# Tuning a nanobody against a RelE/ParE family toxin

The target is a type II toxin-antitoxin system RelE/ParE family toxin from Rhizobium rosettiformans, possibly a single domain of it: MTRPLIIHPDAAGELNDLYDYIAEHSGPDRAWGYVSAIKSFLVDLCAYPERGSLRSSAVDGLRIIGFRRRLSIAFVARDGDVLVLGFFYAGRSIDAALLAQRVNLTEGR

The starting nanobody, numbered sequentially along its chain: EVQLVESGGGLVQAGESLRLSCAASGSISGRDTVGWYRQPPGKQREGVAAIAIVDLLAYAESVKGRFAISKANAKNTVYLQMNSLRPEDTAVYYCKVQRRRTSYWGQGTQVTVSS

Predicted starting complex, target first:
Amino acid sequence: MTRPLIIHPDAAGELNDLYDYIAEHSGPDRAWGYVSAIKSFLVDLCAYPERGSLRSSAVDGLRIIGFRRRLSIAFVARDGDVLVLGFFYAGRSIDAALLAQRVNLTEGR
Amino acid sequence: EVQLVESGGGLVQAGESLRLSCAASGSISGRDTVGWYRQPPGKQREGVAAIAIVDLLAYAESVKGRFAISKANAKNTVYLQMNSLRPEDTAVYYCKVQRRRTSYWGQGTQVTVSS
């Protein structure tokens, strides 16, 4: 059994924004293909979630993994799920403080 | 144009469950993002749960593990199962469907959780 995939609501908004961006610049068929490929990638990630670069940060267990060179995906593999915390497209910097606000770690003080 | 009608709200005691339904007047597709938002008394509307594009699930941390969003595309209906309700879950709950650049909102259904 793979862990279920969960996305933070703000990350869901970022994914919608990415779809809209690509649809405006390259058309809706390309945009759909790209976000569908992201989904397939995330589903595969849930089977083997110990991938990407583990980051030392305020977010325990934070991992960053690249998708097709232009997208960085921030996530945490937890006992019960894989939580996607953010999508950072086209060279936008990974914001660890933002990601810390999005994760609700037990006793996250 | 998509019309949305919420149902299932009401008054419950803390710890109880409610299931909200949102009936859409047209087909819901995989390109649509569907979700539930809430406006607590005196506060701004906030996101609760969503099924994002390509059917990816999203939840606010305050409801994760207690609430479950689902949809039945054959019935053009979106659901929110709300378990272990708390007084701070008191709000008007709104269904939203986003299609391309247009967002459609329901009229809202009141959920009140007494201690």

Every structure and every effect on binding described here comes from computational prediction, not from measurement.

## 1. R31K

Q: Is the binder predicted to attach to the target better after the mutation R31K?

A: No, about as before. In CDR1, R31 rests against the target's W32. Lysine keeps that contact, adds the target's Y19 and makes a backbone hydrogen bond with its N16. Both side chains are long and positive, so either probably suits these aromatic rings. The starting design remains the parent, the design on which the next variant is built.

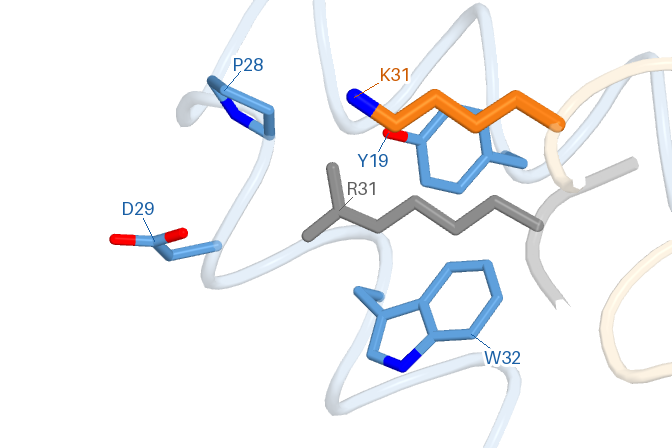
R31K beside the target's Y19, P28, D29 and W32, with the old side chain gray, the new one orange and target residues blue. The close-ups each come from a single predicted structure, whose polar contacts are dashed; a bond that most other predictions lack is treated as absent in the text.

## 2. L57F

Q: What does L57F do to the predicted strength of the complex?

A: Nothing notable. L57 in CDR2 forms a backbone-to-backbone hydrogen bond with I7, on a target strand, whereas F57 only grazes I7. New contacts with the target's P9, D10 and G13 appear elsewhere and may offset the loss. The parent stays.

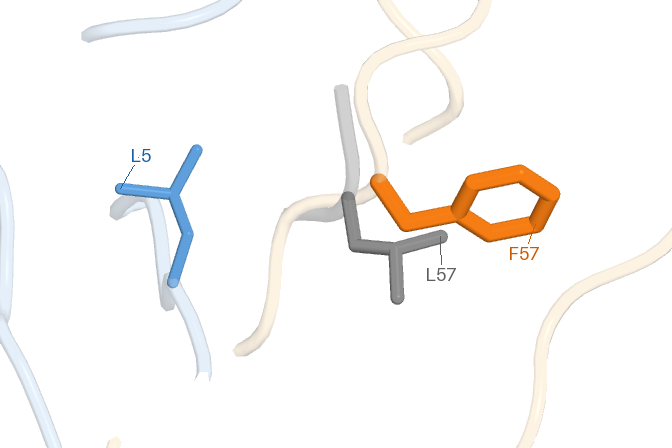
L57F with the target's L5.

## 3. L56Y

Q: What is the expected binding outcome of L56Y?

A: Probably greatly diminished binding. L56 in CDR2 sits against the target's I7 and K39, between a strand and a helix. With tyrosine, no reliable binding arrangement emerges. A rigid ring with a polar tip plausibly fits this largely nonpolar spot poorly, and leucine is kept.

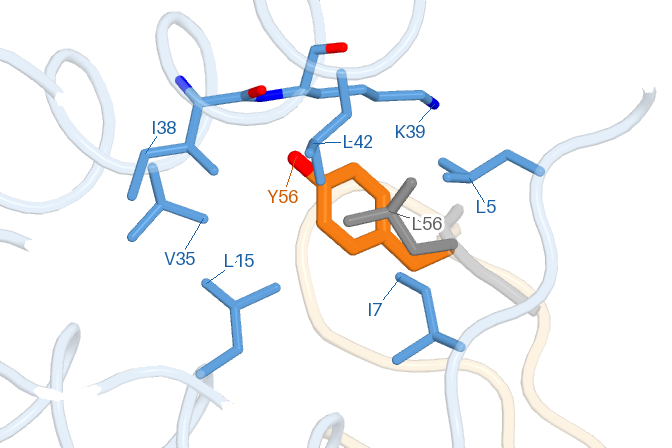
L56Y among the target's L5, I7, L15, V35, I38, K39 and L42.

## 4. L56N

Q: Does L56N render the binder less effective in the prediction?

A: Yes, far less effective. Again the model cannot place the binder with confidence. Asparagine is close to leucine in size, so bulk alone cannot account for both results. Its polar amide is probably a poor partner for the target's I7 and the hydrocarbon stem of its K39. L56 stays.

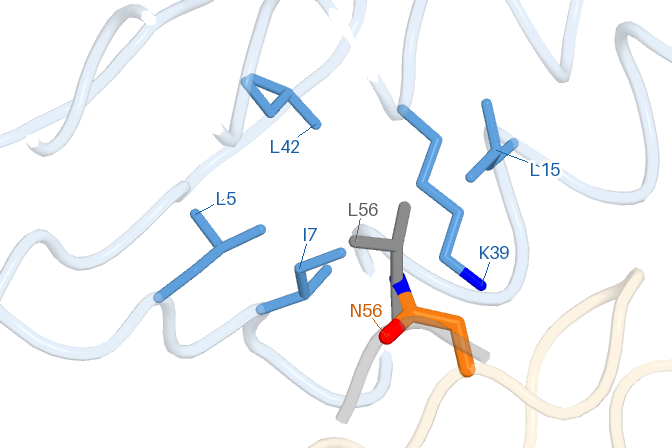
L56N among the target's L5, I7, L15, K39 and L42.

## 5. G30A

Q: What's the likely effect of G30A?

A: Likely no real change in predicted binding. Glycine and alanine at this CDR1 position both just brush the target's W32, so the added methyl group has little to engage. The binder's R100 and R101 gain backbone hydrogen bonds with the target's D20 to no clear benefit, and the parent is unchanged.

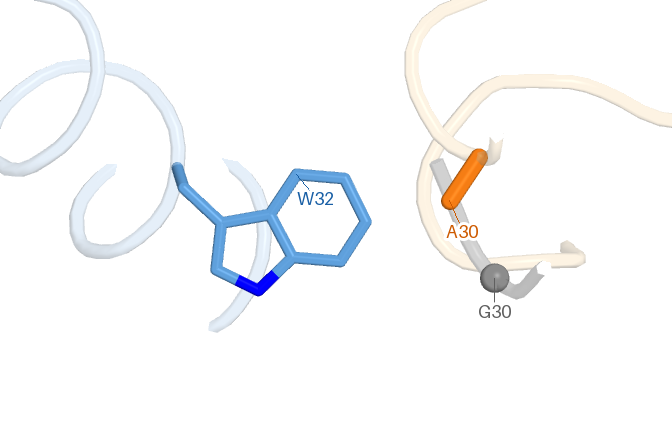
G30A near the target's W32.

## 6. L57V

Q: Claim: the L57V variant is predicted to bind better than the parent. Agree or disagree?

A: Disagree; it is predicted to bind worse. The parent's backbone bond from L57 to the target's I7 gives way to an uncertain placement. Leucine and the tolerated phenylalanine both branch farther from the backbone than valine, which may matter, but the contacts do not settle the cause. L57 is retained.

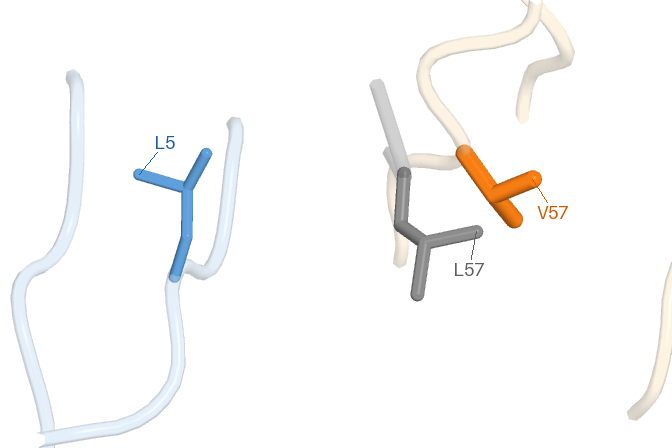
L57V with the target's L5.

## 7. V54Y

Q: Is the binder expected to attach better after V54Y?

A: No, it is expected to attach less well. V54 in CDR2 nestles against W32, V35 and K39 on a target helix and makes a backbone hydrogen bond with K39. The tyrosine variant has no dependable modelled position, perhaps because the ring is too large for this space. Valine stays.

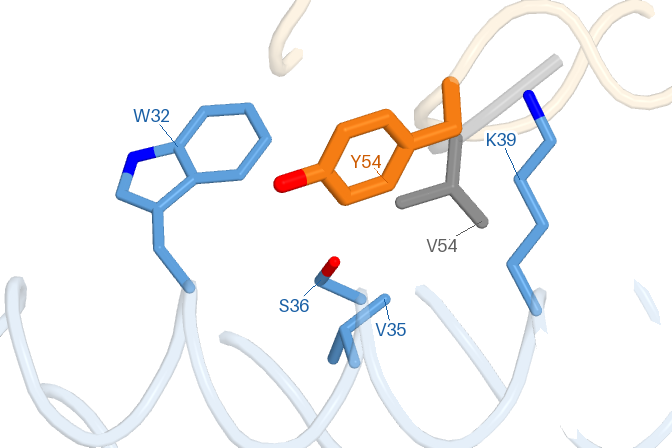
V54Y against the target's W32, V35, S36 and K39.

## 8. A52T

Q: What does A52T do to the modelled strength of the complex?

A: It strengthens it. A52 in CDR2 touches only the target's A12, while threonine also reaches L15. The binder's neighbouring I53 trades contacts with L15 and W32 for one with N16. The modestly larger side chain may fill spare room along this target helix. This variant becomes the parent.

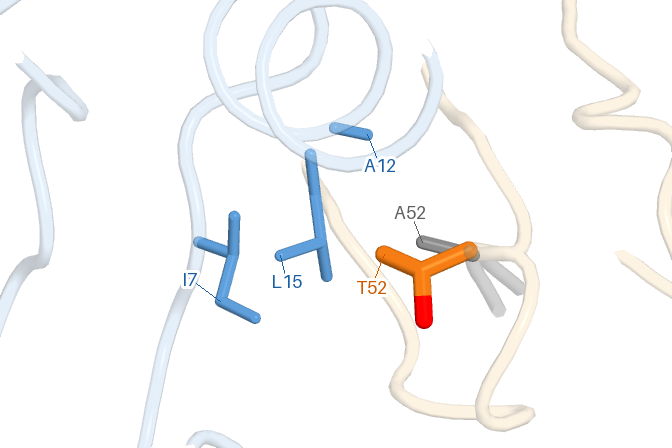
A52T with the target's I7, A12 and L15.

## 9. T102R

Q: What is the expected binding outcome of T102R?

A: Probably improved binding. Neither threonine nor arginine at this CDR3 position holds a lasting contact with the target, so the contacts do not explain the gain. An effect on loop shape or overall charge is only a possibility. The parent now carries A52T/T102R.

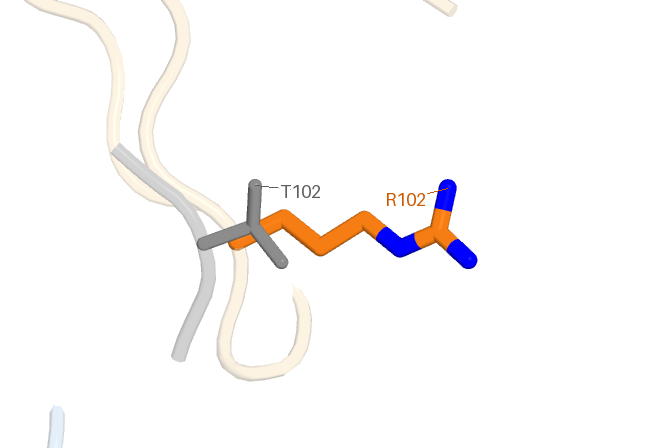
T102R, with no target residue close enough to be drawn.

## 10. T33S

Q: Does T33S render the binder less effective at binding, as modelled?

A: Yes, less effective. T33 in CDR1 hydrogen-bonds to the target's N16 and lies against both N16 and A12. Serine keeps the hydroxyl and both interactions with N16 but loses A12. The binder's Q98 also gives up contacts with G13 and N16 while gaining a hydrogen bond to D20. Threonine's methyl group probably helps seat this region, and T33 is kept.

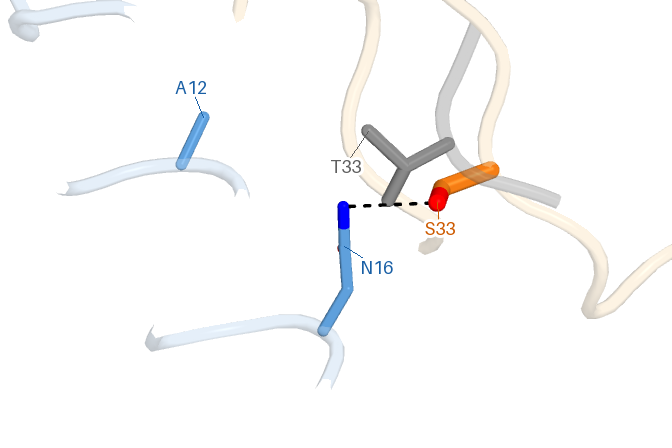
T33S beside the target's A12 and N16.

## 11. L56F

Q: What's the likely effect of L56F?

A: Likely a large loss in predicted binding. In the current parent, L56 meets the target's L5, I7 and K39. Phenylalanine keeps these and extends to L42 and V43, so touching more residues need not mean a better fit. Together with the tyrosine and asparagine variants, this suggests that the site needs leucine's shape as well as its nonpolar character. The parent stands.

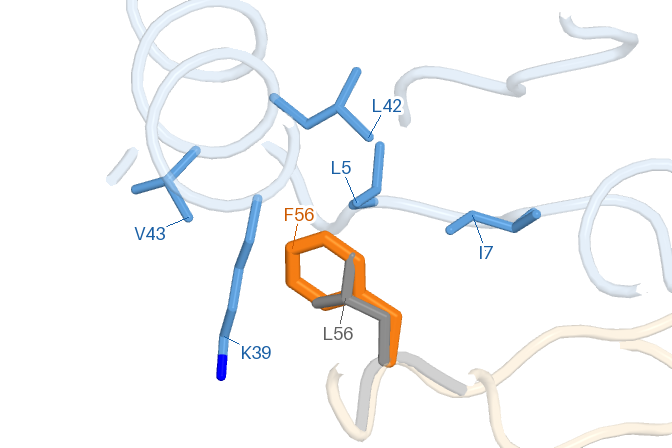
L56F among the target's L5, I7, K39, L42 and V43.

## 12. T52A

Q: Claim: the T52A variant is a better predicted binder than the parent. Agree or disagree?

A: Disagree; its predicted binding is worse. Alanine keeps the target's A12 but no longer reaches L15. The binder's I53 returns from N16 to L15 and W32, its T33 loses A12, and its R31 loses a hydrogen bond to Y19. The reversal shows that threonine is still preferred with R102 present, so T52 stays.

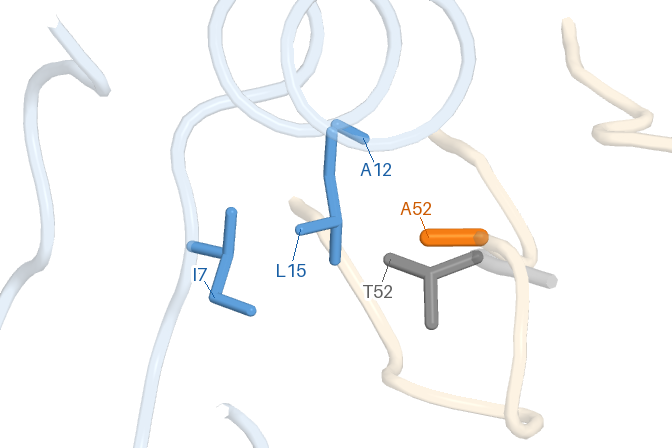
T52A with the target's I7, A12 and L15.

## 13. A58L

Q: Is the binder predicted to attach better after A58L?

A: No, far less well. A58 in CDR2 lies against the target's I7 and P9, between two binder residues whose backbones bond to I7 in the starting design. With leucine, the model finds no convincing way to dock the binder. The larger side chain probably holds the two backbones apart. Alanine is retained.

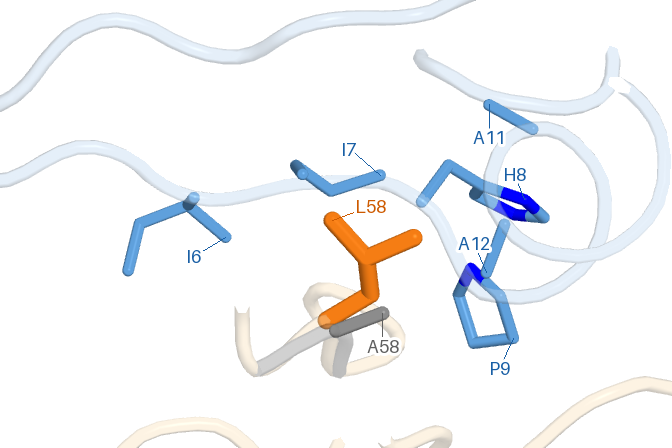
A58L laid onto the parent's pose, with the target's I6, I7, H8, P9, A11 and A12.

## 14. I53T

Q: What does I53T do to the computed strength of the complex?

A: It weakens it greatly. I53 in CDR2 spans two target helices, touching N16, Y19 and V35. Threonine, shorter and more polar, keeps only N16. The loss of nonpolar packing is the likely cause, and new CDR3 contacts with the target's G13 and D20 do not make up for it. I53 stays.

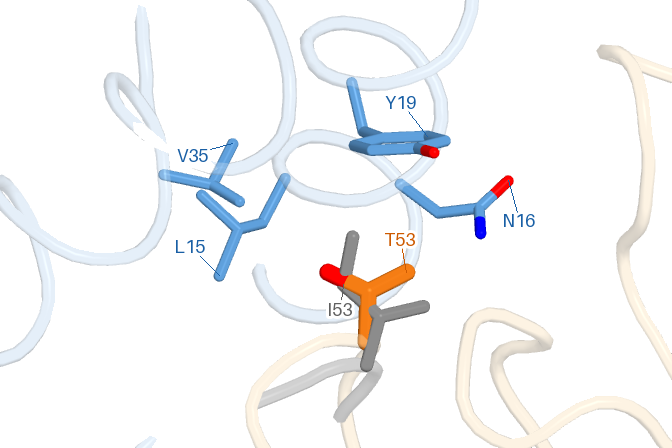
I53T with the target's L15, N16, Y19 and V35.

## 15. D32N

Q: What is the expected binding outcome of D32N?

A: Probably improved binding. This CDR1 residue only skims the target's N16 in either form, but the contacts around it shift. The binder's R31 gains a hydrogen bond to the backbone of the target's P28, and its T33 gains a backbone hydrogen bond with N16 while losing A12. Binder I53 swaps V35 for L15, which T52 no longer touches.

Removing a negative charge may let the loop settle better, or ease repulsion from the target's acidic D17 and D20. The parent becomes D32N/A52T/T102R.

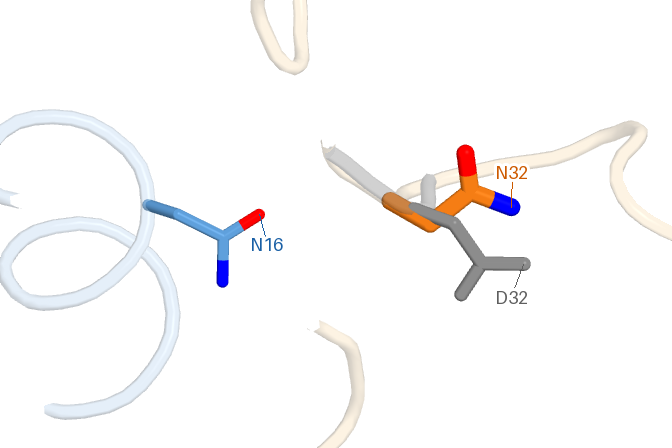
D32N near the target's N16.

## 16. R101G

Q: Does R101G render the binder less effective in the prediction?

A: No, it is about equally effective. R101 in CDR3 leans on the target's D20 and makes a backbone hydrogen bond with it. Glycine loses the packing but keeps the bond, which suggests that the side chain adds little here. The parent is kept.

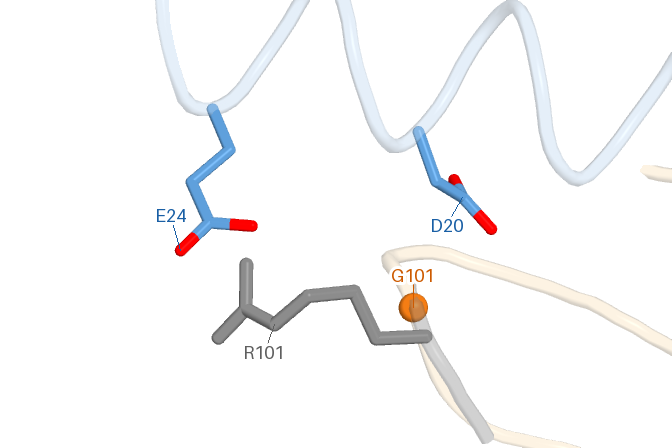
R101G with the target's D20 and E24.

## The resulting design

The best design overall carries D32N/A52T/T102R. It is predicted to bind far better than the starting nanobody, and its interface is modelled with confidence.

Its sequence: EVQLVESGGGLVQAGESLRLSCAASGSISGRNTVGWYRQPPGKQREGVAAITIVDLLAYAESVKGRFAISKANAKNTVYLQMNSLRPEDTAVYYCKVQRRRRSYWGQGTQVTVSS

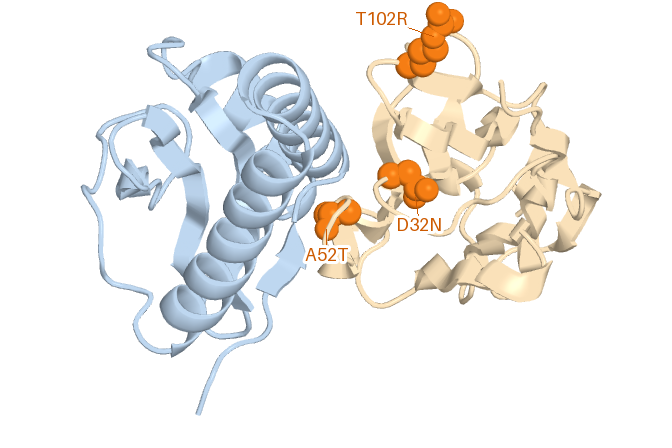
The whole final complex, with the target pale blue, the binder pale orange and the side chains that differ from the start as orange spheres.

## What this target wants from a binder

The predictions favor a closely fitted CDR2. The backbones of binder L57 and Y59 pair with the target's I7, and a small A58 between them lies against I7 and P9. Leucine is preferred at binder position 56, facing the target's L5, I7 and K39. The binder's compact V54 suits target W32, V35 and K39, its nonpolar I53 covers L15 and Y19, and threonine does better than alanine at position 52, beside A12.

In CDR1, the predictions favor a long, positive side chain at 31 against the target's Y19 and W32, neutral asparagine over aspartate at 32, and threonine at 33 to bond with the target's N16. In CDR3, arginine is favored at 102 for unclear reasons, while the side chain at 101 appears dispensable. Binder E61 and K64 form salt bridges with target R78 and D81, and binder Q98 hydrogen-bonds to G13 and D17, though no variant tests these positions.

The predictions argue against aromatic rings at binder positions 54 and 56, extra bulk at 58, polar replacements at 53 and 56, valine at 57, and trimming threonine at 33 or 52. They favor side chains matched to the available space over ones that simply reach more of the target.